# Editing an antibody Fv against an acyl carrier protein

The target is an acyl carrier protein from Rothia terrae, a member of a family of small proteins that carry acyl chains during biosynthesis. The site is largely helical, with exposed hydrophobic side chains bordered by acidic ones.

Target sequence: MPNNELINVLERHIKDPMGLEKIVSQPETDLFTVGLDSMSAFALIDDLEEIGISVEFTDLLANPTAQYLDSQLRE

Starting Fv: VH: EVQLQQPGPVLVKPGASVRMSCKASGYIFEYVFINWVKQSHGKSLEWIGIINLSSGRAKYNQKFKGKATLTVDTSSSTAYMELNSLTSEDSAVYYCTRSEQLSPLAMVPLYWGQGTSVTVSS VL: DVVLTQTPLSLPVNIGDQASISCKSTKSLLLFYGNNYLDWYLQKPGQSPQLLIYLASNRLSGVPDRFSGSGSGTDFTLKISRVEAEDLGVYYCFQLLYGPTFGSGTKLEIK

The two are predicted to dock like this:
């Protein structure tokens, strides 16, 4: 189950409630299939810095999942 | 209908600082990204950095870290760039440009200001 | 860091000629969803750059169909099938993935 702070950040950028539910229940879901696009992805990357996750657009395209982003959060 | 207004030419002395604006007109959407680009000698285009108008968070070309500072005033939809410790090498035209999403996986600089010409001279 | 190398640096033409401009990247711009992250701009004399082609081959709305982009990975080409006077200026390729970078430019000018 992804970290609550990560889910709160994702909620800012994935507006479809069904997409958010899928991300929480299936953290391996491809974020670009549930409402993320290039513009929201760049904004998401900015916001992830606030919670200690540092990723580039190329990293996100290669691993477009909440599971991956959660793994980038350091204890 | 998106327009980016930049100030006209400026003449400044070596060692001074200059701060130039880039005012976005029209609606402020949730996602506004402003890039800054330097053009010297008429042919060189160099990306300086990008700023998110919502977060105020900026990213810089390594070459321009310490030289350029990007900031925003969200209430006026205005991005700013400050160049410090000016030398003749800083004489150039400086563009601001707004990135837009052209497809779900394509975001590119699309709308450009007319540029601010900076001349550093004694 | 990525370097975008354009050839030729200067391309003299007559009106009505076909023009071809090459852009080569030191790193592949083809990513996982099959897109090539290479864009083309034109800067006409005294003007700001304007976007022509995005993702290697997509014409921006309003760009004439005499402009076409092609290529994949590291090698890209912009073609103008019949040059018109309004096409004159400097053409730049651009990539945003690996630290945004413009190519060195190709000046399209009248012979």
């Amino acid at each position: 189950m992804p970290n609550n702070e990560l889910i709160n950040v994702l909620e800012r950028h994935i507006k479809d409630p069904m997409g958010l539910e899928k991300i929480v229940s299936q953290p391996e879901t491809d974020l670009f299939t549930v409402g993320l696009d290039s513009m929201s992805a760049f904004a998401l990357i900015d916001d992830l810095e606030e919670i200690g996750i540092s990723v580039e657009f190329t990293d996100l395209l290669a691993n477009p999942t909440a599971q991956y982003l959660d793994s980038q959060l350091r204890e | 209908e998106v327009q980016l207004q930049q100030p006209g030419p400026v003449l400044v002395k070596p060692g001074a600082s200059v701060r130039m604006s880039c005012k976005a007109s029209g609606y402020i959407f949730e996602y506004v990204f402003i890039n800054w680009v330097k053009q010297s000698h008429g042919k060189s285009l160099e990306w300086i950095g990008i700023i998110n108008l919502s977060s105020g968070r900026a990213k810089y070309n390594q070459k321009f870290k310490g030289k350029a500072t990007l900031t925003v005033d969200t209430s006026s939809s205005t991005a700013y760039m400050e160049l410090n410790s000016l030398t003749s090498e800083d004489s150039a035209v400086y563009y601001c440009t707004r990135s837009e999403q052209l497809s779900p996986l394509a975001m590119v600089p699309l709308y450009w200001g007319q540029g601010t010409s900076v001349t550093v001279s004694s | 860091d990525v370097v975008l190398t354009q050839t030729p640096l200067s391309l003299p033409v007559n009106i009505g000629d076909q023009a071809s401009i090459s852009c080569k990247s030191t790193k592949s711009l083809l990513l996982f969803y099959g897109n090539n992250y290479l864009d083309w701009y034109l800067q006409k004399p005294g003007q700001s750059p304007q976007l022509l082609i995005y993702l290697a081959s997509n014409r921006l709305s309003g760009v004439p169909d005499r402009f076409s982009g092609s290529g994949s990975g590291t090698d890209f080409t912009l073609k103008i099938s019949r040059v018109e006077a309004e096409d004159l200026g400097v053409y730049y390729c651009f990539q945003l993935l690996y630290g945004p970078t413009f190519g060195s430019g190709t000046k399209l000018e009248i012979k």

Numbering is sequential along each chain. Binder residues are labelled heavy or light, and the others belong to the target. The heavy loops initially cover the stretch from Asp37 to Asp46 and reach His13 and Lys15, while the light loops lie mainly over Phe32, Phe57, Thr58 and Leu61.

All structures and binding outcomes here are computational estimates, and none has been measured. Each mutant is made from and compared with the reference, the best design so far.

## 1. Heavy Q101D, light N35K and light L96I

This mutant is predicted to impair binding. Heavy Gln101 hydrogen-bonds to Asp37, Ser38 and the backbone of Ser38 and Met39. Aspartate keeps part of that network but puts a negative charge beside Asp37. Light 35 makes no stable contact either way, and light 96 still touches Phe42. Repulsion is a plausible cause, though it is not isolated.

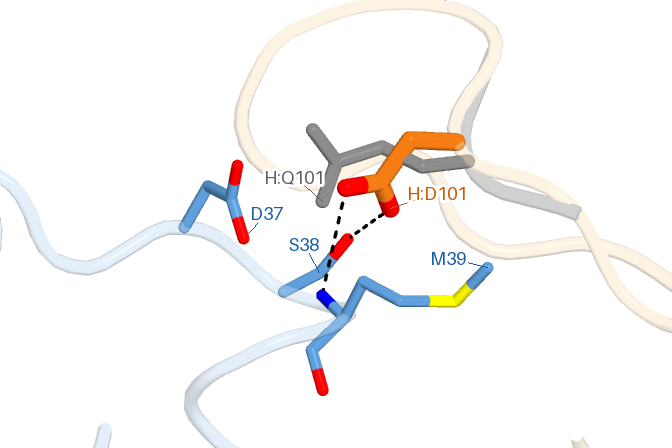
Heavy Q101D beside Asp37, Ser38 and Met39, with the old side chain gray, the new one orange and target residues blue. Dashes in these pictures mark polar contacts in a single prediction; a bond that most other predictions lack is treated as absent in the text.

## 2. Light F32S

The modelled interface improves. The phenylalanine lay against Leu61 and Ala62, whereas serine hydrogen-bonds to the Leu61 backbone. A small residue seems to suit this spot better than a ring. This mutant becomes the reference.

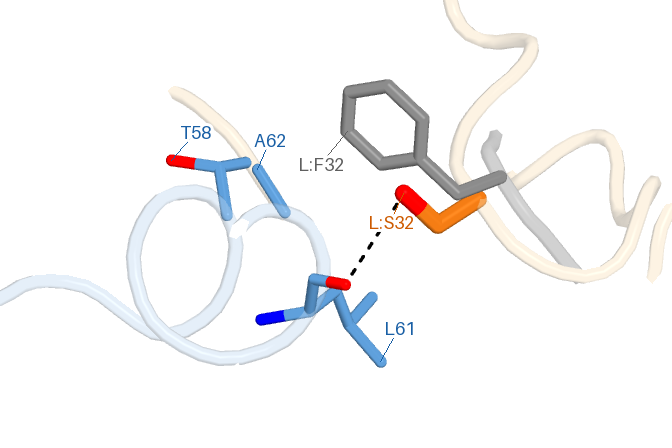
Light F32S near Thr58, Leu61 and Ala62.

## 3. Heavy P104I

Predicted binding is greatly reduced. Heavy Pro104 holds Ser38 through main-chain hydrogen bonds, and the mutant yields no reliable docked structure. Proline may help shape the loop, but there are no new contacts to test that idea against.

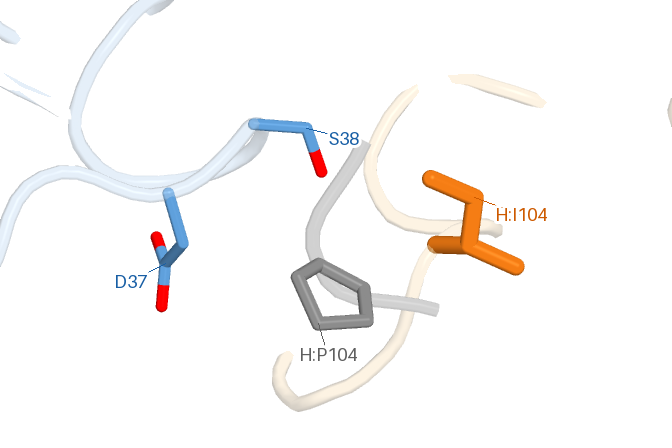
Heavy P104I, overlaid on the reference pose, near Asp37 and Ser38.

## 4. Light S32H

Histidine is predicted to be harmful. It rests on Leu61 but gives up serine's hydrogen bond to the backbone, again suggesting that a ring is a poorer fit here.

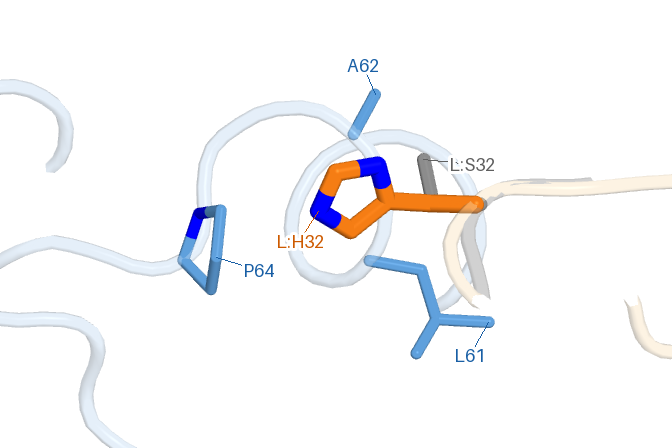
Light S32H near Leu61, Ala62 and Pro64.

## 5. Heavy L105F, heavy A106V and light L97I

Predicted binding is essentially unchanged. Heavy Phe105 sits on Phe32 as leucine did, heavy Val106 makes a backbone hydrogen bond to Ser38, and light Ile97 adds Phe57 to its Thr58 contact. Meanwhile, light Tyr37 leaves Phe57 and heavy Pro104 loses a bond to Ser38. These hydrophobic swaps appear mostly to redistribute contacts, and they are not kept.

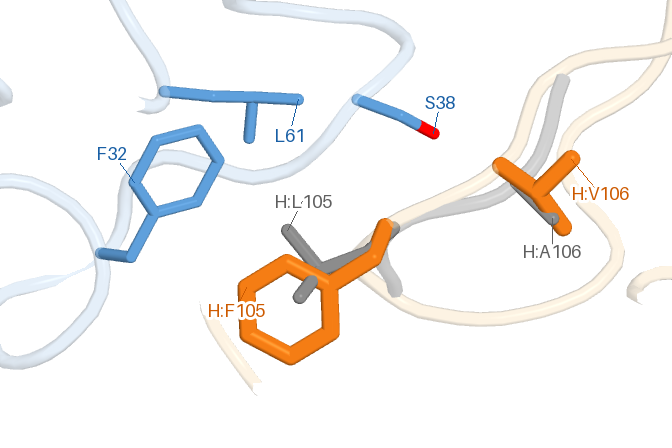
Heavy L105F and A106V with Phe32, Ser38 and Leu61.

## 6. Heavy Q101N, heavy M107Y and light S32W

The modelled interface deteriorates sharply, leaving no trustworthy pose. The edits shorten heavy Gln101, put a rigid ring where heavy Met107 fits against Met39 and Phe42, and add bulk at light 32. Any of them could be responsible.

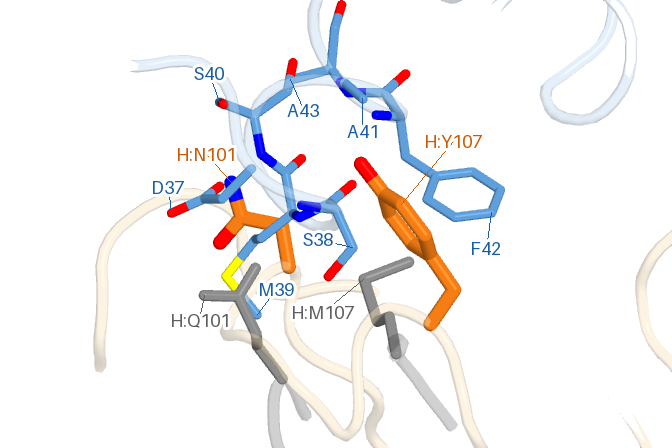
Heavy M107Y and Q101N, overlaid on the reference pose, with Asp37 through Ala43.

## 7. Heavy K59F, light S32M and light Y33E

Together these are predicted to impair binding severely, and the Fv cannot be placed with confidence. Heavy Lys59 only grazed Ile45, and light Ser32 bonded to the Leu61 backbone. Light Tyr33 hydrogen-bonded to Asp30 while covering Phe32 and Leu61. Glutamate seems ill suited to that acidic and hydrophobic patch, but its share of the loss is unknown.

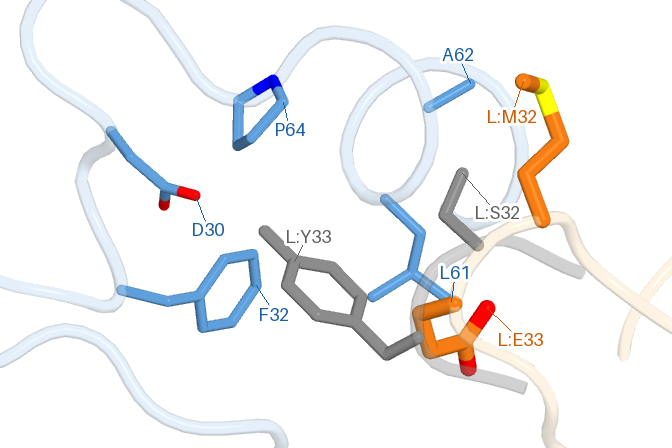
Light Y33E and S32M near Asp30, Phe32, Leu61, Ala62 and Pro64.

## 8. Heavy P104D

This edit is predicted to be harmless. Despite lying near the like-charged Asp37, the aspartate keeps the main-chain bond to Ser38, and heavy Ser103 adds a backbone bond to the same residue. Proline is apparently not indispensable, though with no gain the reference stands.

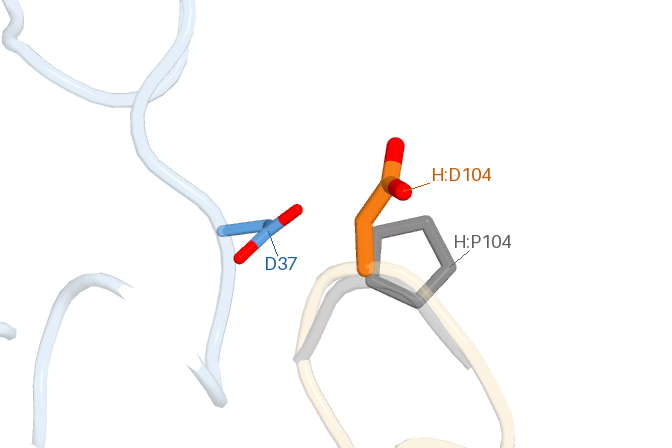
Heavy P104D beside Asp37.

## 9. Heavy K59Y

Predicted binding falls steeply. Lysine scarcely reached Ile45, while tyrosine contacts Asp46 and hydrogen-bonds to it, so the contacts do not explain the loss. Removing a positive charge near an acidic surface may contribute.

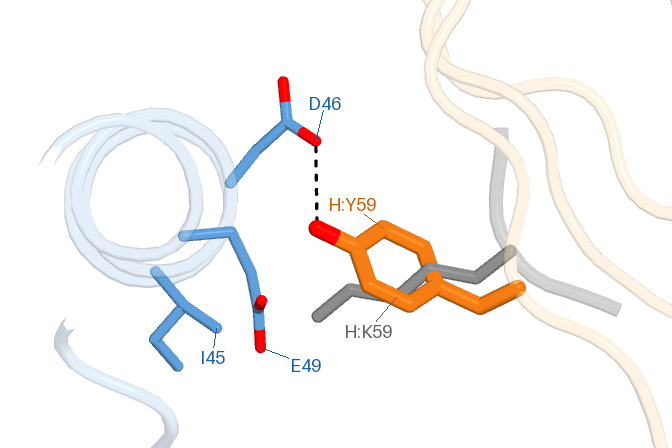
Heavy K59Y near Ile45, Asp46 and Glu49.

## 10. Heavy P104T

Threonine is predicted to be very harmful. No dependable pose emerges to show what becomes of the bonds to Ser38. Like isoleucine, threonine is beta-branched, which might strain the loop in this reference, but that is conjecture.

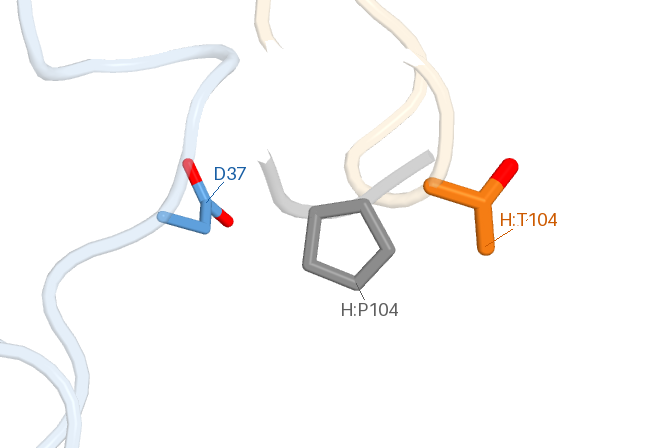
Heavy P104T beside Asp37.

## 11. Heavy N52P

The modelled interface is about as good as before. Asparagine's hydrogen bond to Asp46 gives way to simple packing, and heavy Ser103 gains a backbone bond to Ser38. The Asp46 bond therefore looks replaceable, but the edit is not carried forward.

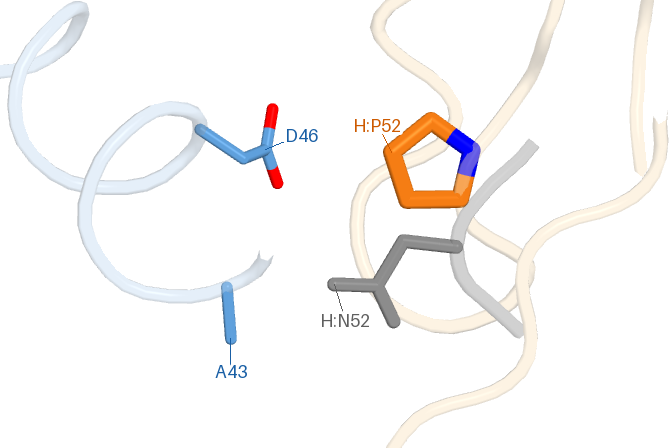
Heavy N52P near Ala43 and Asp46.

## 12. Heavy L105N

Asparagine is predicted to impair binding. Leucine lay against Phe32, whereas the polar side chain leaves that ring and only brushes Ser38. Since phenylalanine kept the contact in mutant 5, the position probably needs a hydrophobic residue.

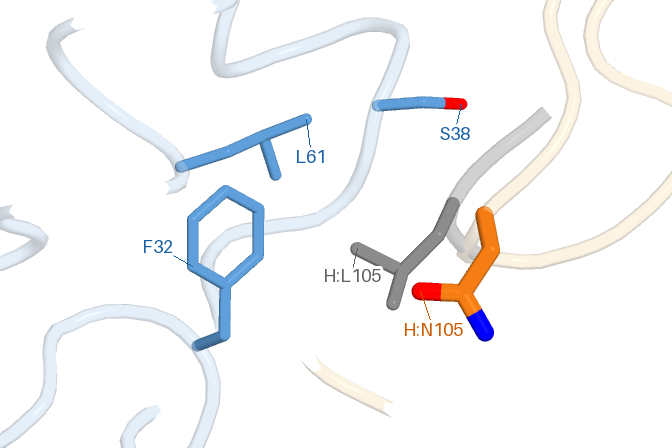
Heavy L105N with Phe32, Ser38 and Leu61.

## 13. Heavy N52K

Predicted binding is much reduced. Lysine replaces the hydrogen bond to Asp46 with salt bridges to Asp46 and Asp47, but heavy Tyr31 loses both its hydrogen bond and its packing with His13. Accommodating the long side chain may shift the neighbouring loop, at a cost the charge pairing does not repay.

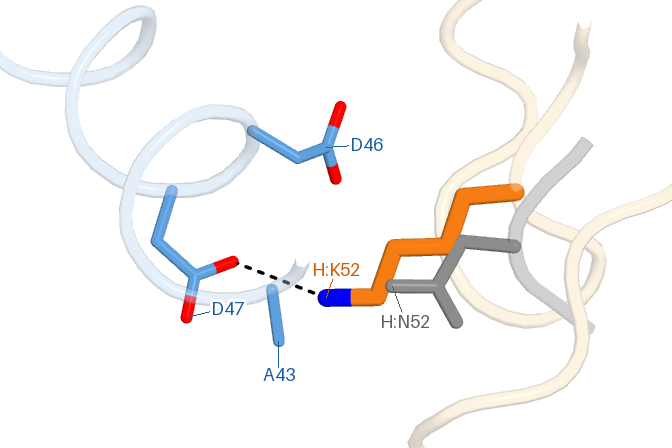
Heavy N52K near Ala43, Asp46 and Asp47.

## 14. Light L31F, light S32G and light Y98M

This combination is predicted to improve binding. Light Phe31 covers Thr58 and Leu61 as leucine did, with a broader surface. Light Gly32 gives up the serine hydrogen bond and makes only slight contact with Leu61. Light Met98 drops tyrosine's Thr58 contact, while light Leu97 gains Phe57. Better packing on this patch is a reasonable reading, though no single edit can be credited. Smallness may matter more at light 32 than the hydrogen bond. This mutant becomes the reference.

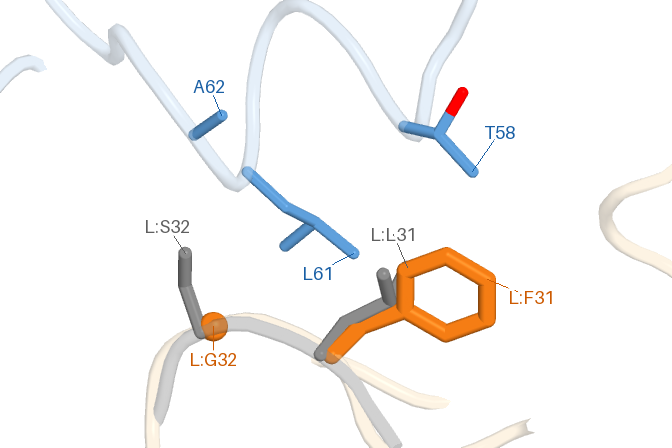
Light L31F and S32G near Thr58, Leu61 and Ala62.

## 15. Heavy P104I

On the new reference, predicted binding is about the same. Isoleucine touches Asp37 and keeps the main-chain bond to Ser38, which heavy Ser103 and Ala106 now also bond through their backbones. The same edit fared very badly in mutant 3, so beta-branching is not forbidden outright. Perhaps the revised light chain steadies the pose. Proline is retained.

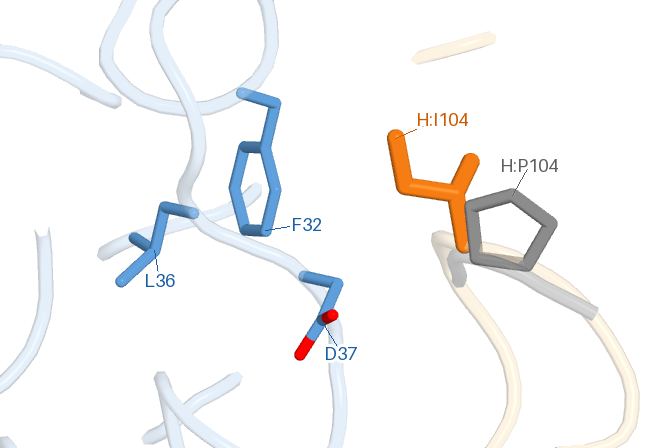
Heavy P104I with Phe32, Leu36 and Asp37.

## 16. Heavy N52S

The modelled interface deteriorates. Serine hardly reaches Asp46, which instead pairs with heavy Ser55 and Arg57. Heavy Lys59 gains a salt bridge to Glu56, but heavy Phe33 loses Met39. Taken with proline and lysine, this suggests that heavy 52 should meet Asp46 without disturbing the nearby aromatic packing.

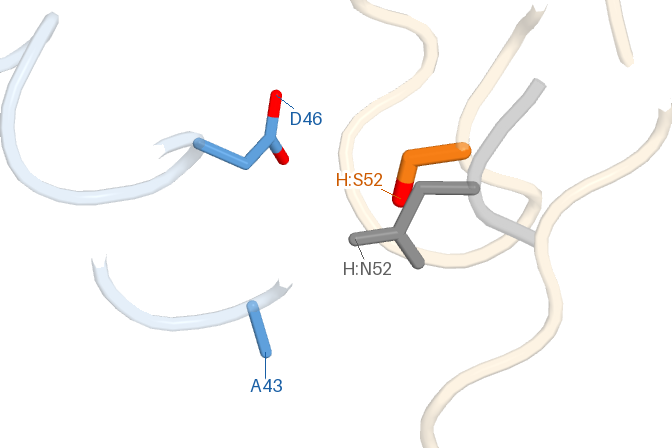
Heavy N52S near Ala43 and Asp46.

## 17. Heavy Y31D, heavy P104I and light L96I

These edits are predicted to be strongly harmful. Heavy Tyr31 hydrogen-bonded to His13 and lay across His13, Met39, Ser40 and Ala43, of which aspartate keeps only Ala43. Heavy Ile104 behaves as in mutant 15, and light 96 loses a marginal Phe42 contact. Because P104I alone is tolerated here, losing the tyrosine is the likeliest cause, though L96I is not excluded.

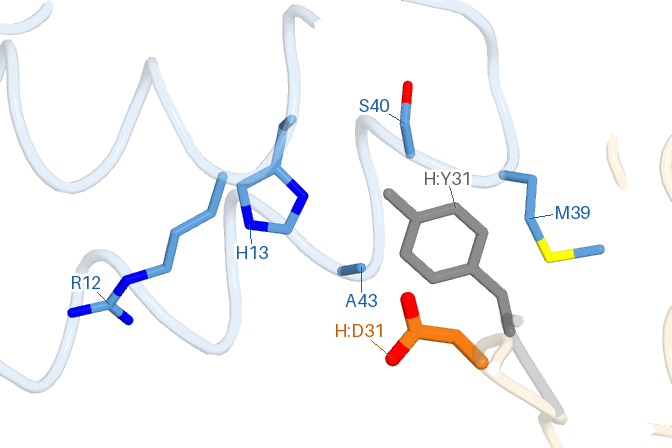
Heavy Y31D near Arg12, His13, Met39, Ser40 and Ala43.

## The resulting design

Mutant 14 is the best overall, carrying light L31F, F32G and Y98M relative to the start, with the heavy chain unchanged. Its interface is confidently modelled, and its predicted binding is far better than that of the starting Fv.

Final Fv: VH: EVQLQQPGPVLVKPGASVRMSCKASGYIFEYVFINWVKQSHGKSLEWIGIINLSSGRAKYNQKFKGKATLTVDTSSSTAYMELNSLTSEDSAVYYCTRSEQLSPLAMVPLYWGQGTSVTVSS VL: DVVLTQTPLSLPVNIGDQASISCKSTKSLLFGYGNNYLDWYLQKPGQSPQLLIYLASNRLSGVPDRFSGSGSGTDFTLKISRVEAEDLGVYYCFQLLMGPTFGSGTKLEIK

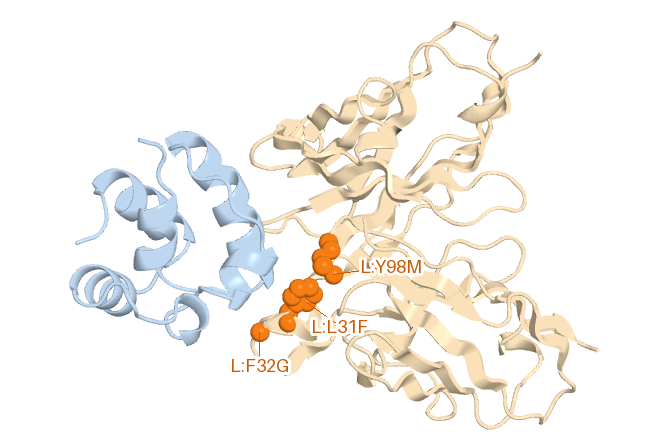
The final complex, with the target pale blue, the binder pale orange and side chains that differ from the start as orange spheres.

## What this target wants

The predictions favor hydrophobic cover for the target's exposed nonpolar residues. That means heavy Tyr31 across His13 and Met39, heavy Phe33 and Met107 on Met39 and Phe42, and a hydrophobic heavy 105 on Phe32. Light Phe31, Tyr33, Tyr37 and Leu97 cover the patch formed by Phe57, Thr58 and Leu61, with a small residue preferred at light 32.

The favored designs also keep their polar anchors: heavy Gln101 at Asp37 and Ser38, the heavy 104 backbone at Ser38, light Tyr33 at Asp30 and heavy Glu30 at Lys15. Several of these positions were never edited alone, so their importance is inferred from contacts. Proline is the safest choice at heavy 104, and asparagine or proline suits heavy 52.

The models argue against rings at light 32, asparagine at heavy 105, lysine or serine at heavy 52 and tyrosine at heavy 59. Less directly, they disfavor acids at heavy 31, heavy 101 and light 33. A new salt bridge or hydrogen bond is no guarantee of better predicted binding, especially when existing packing is lost.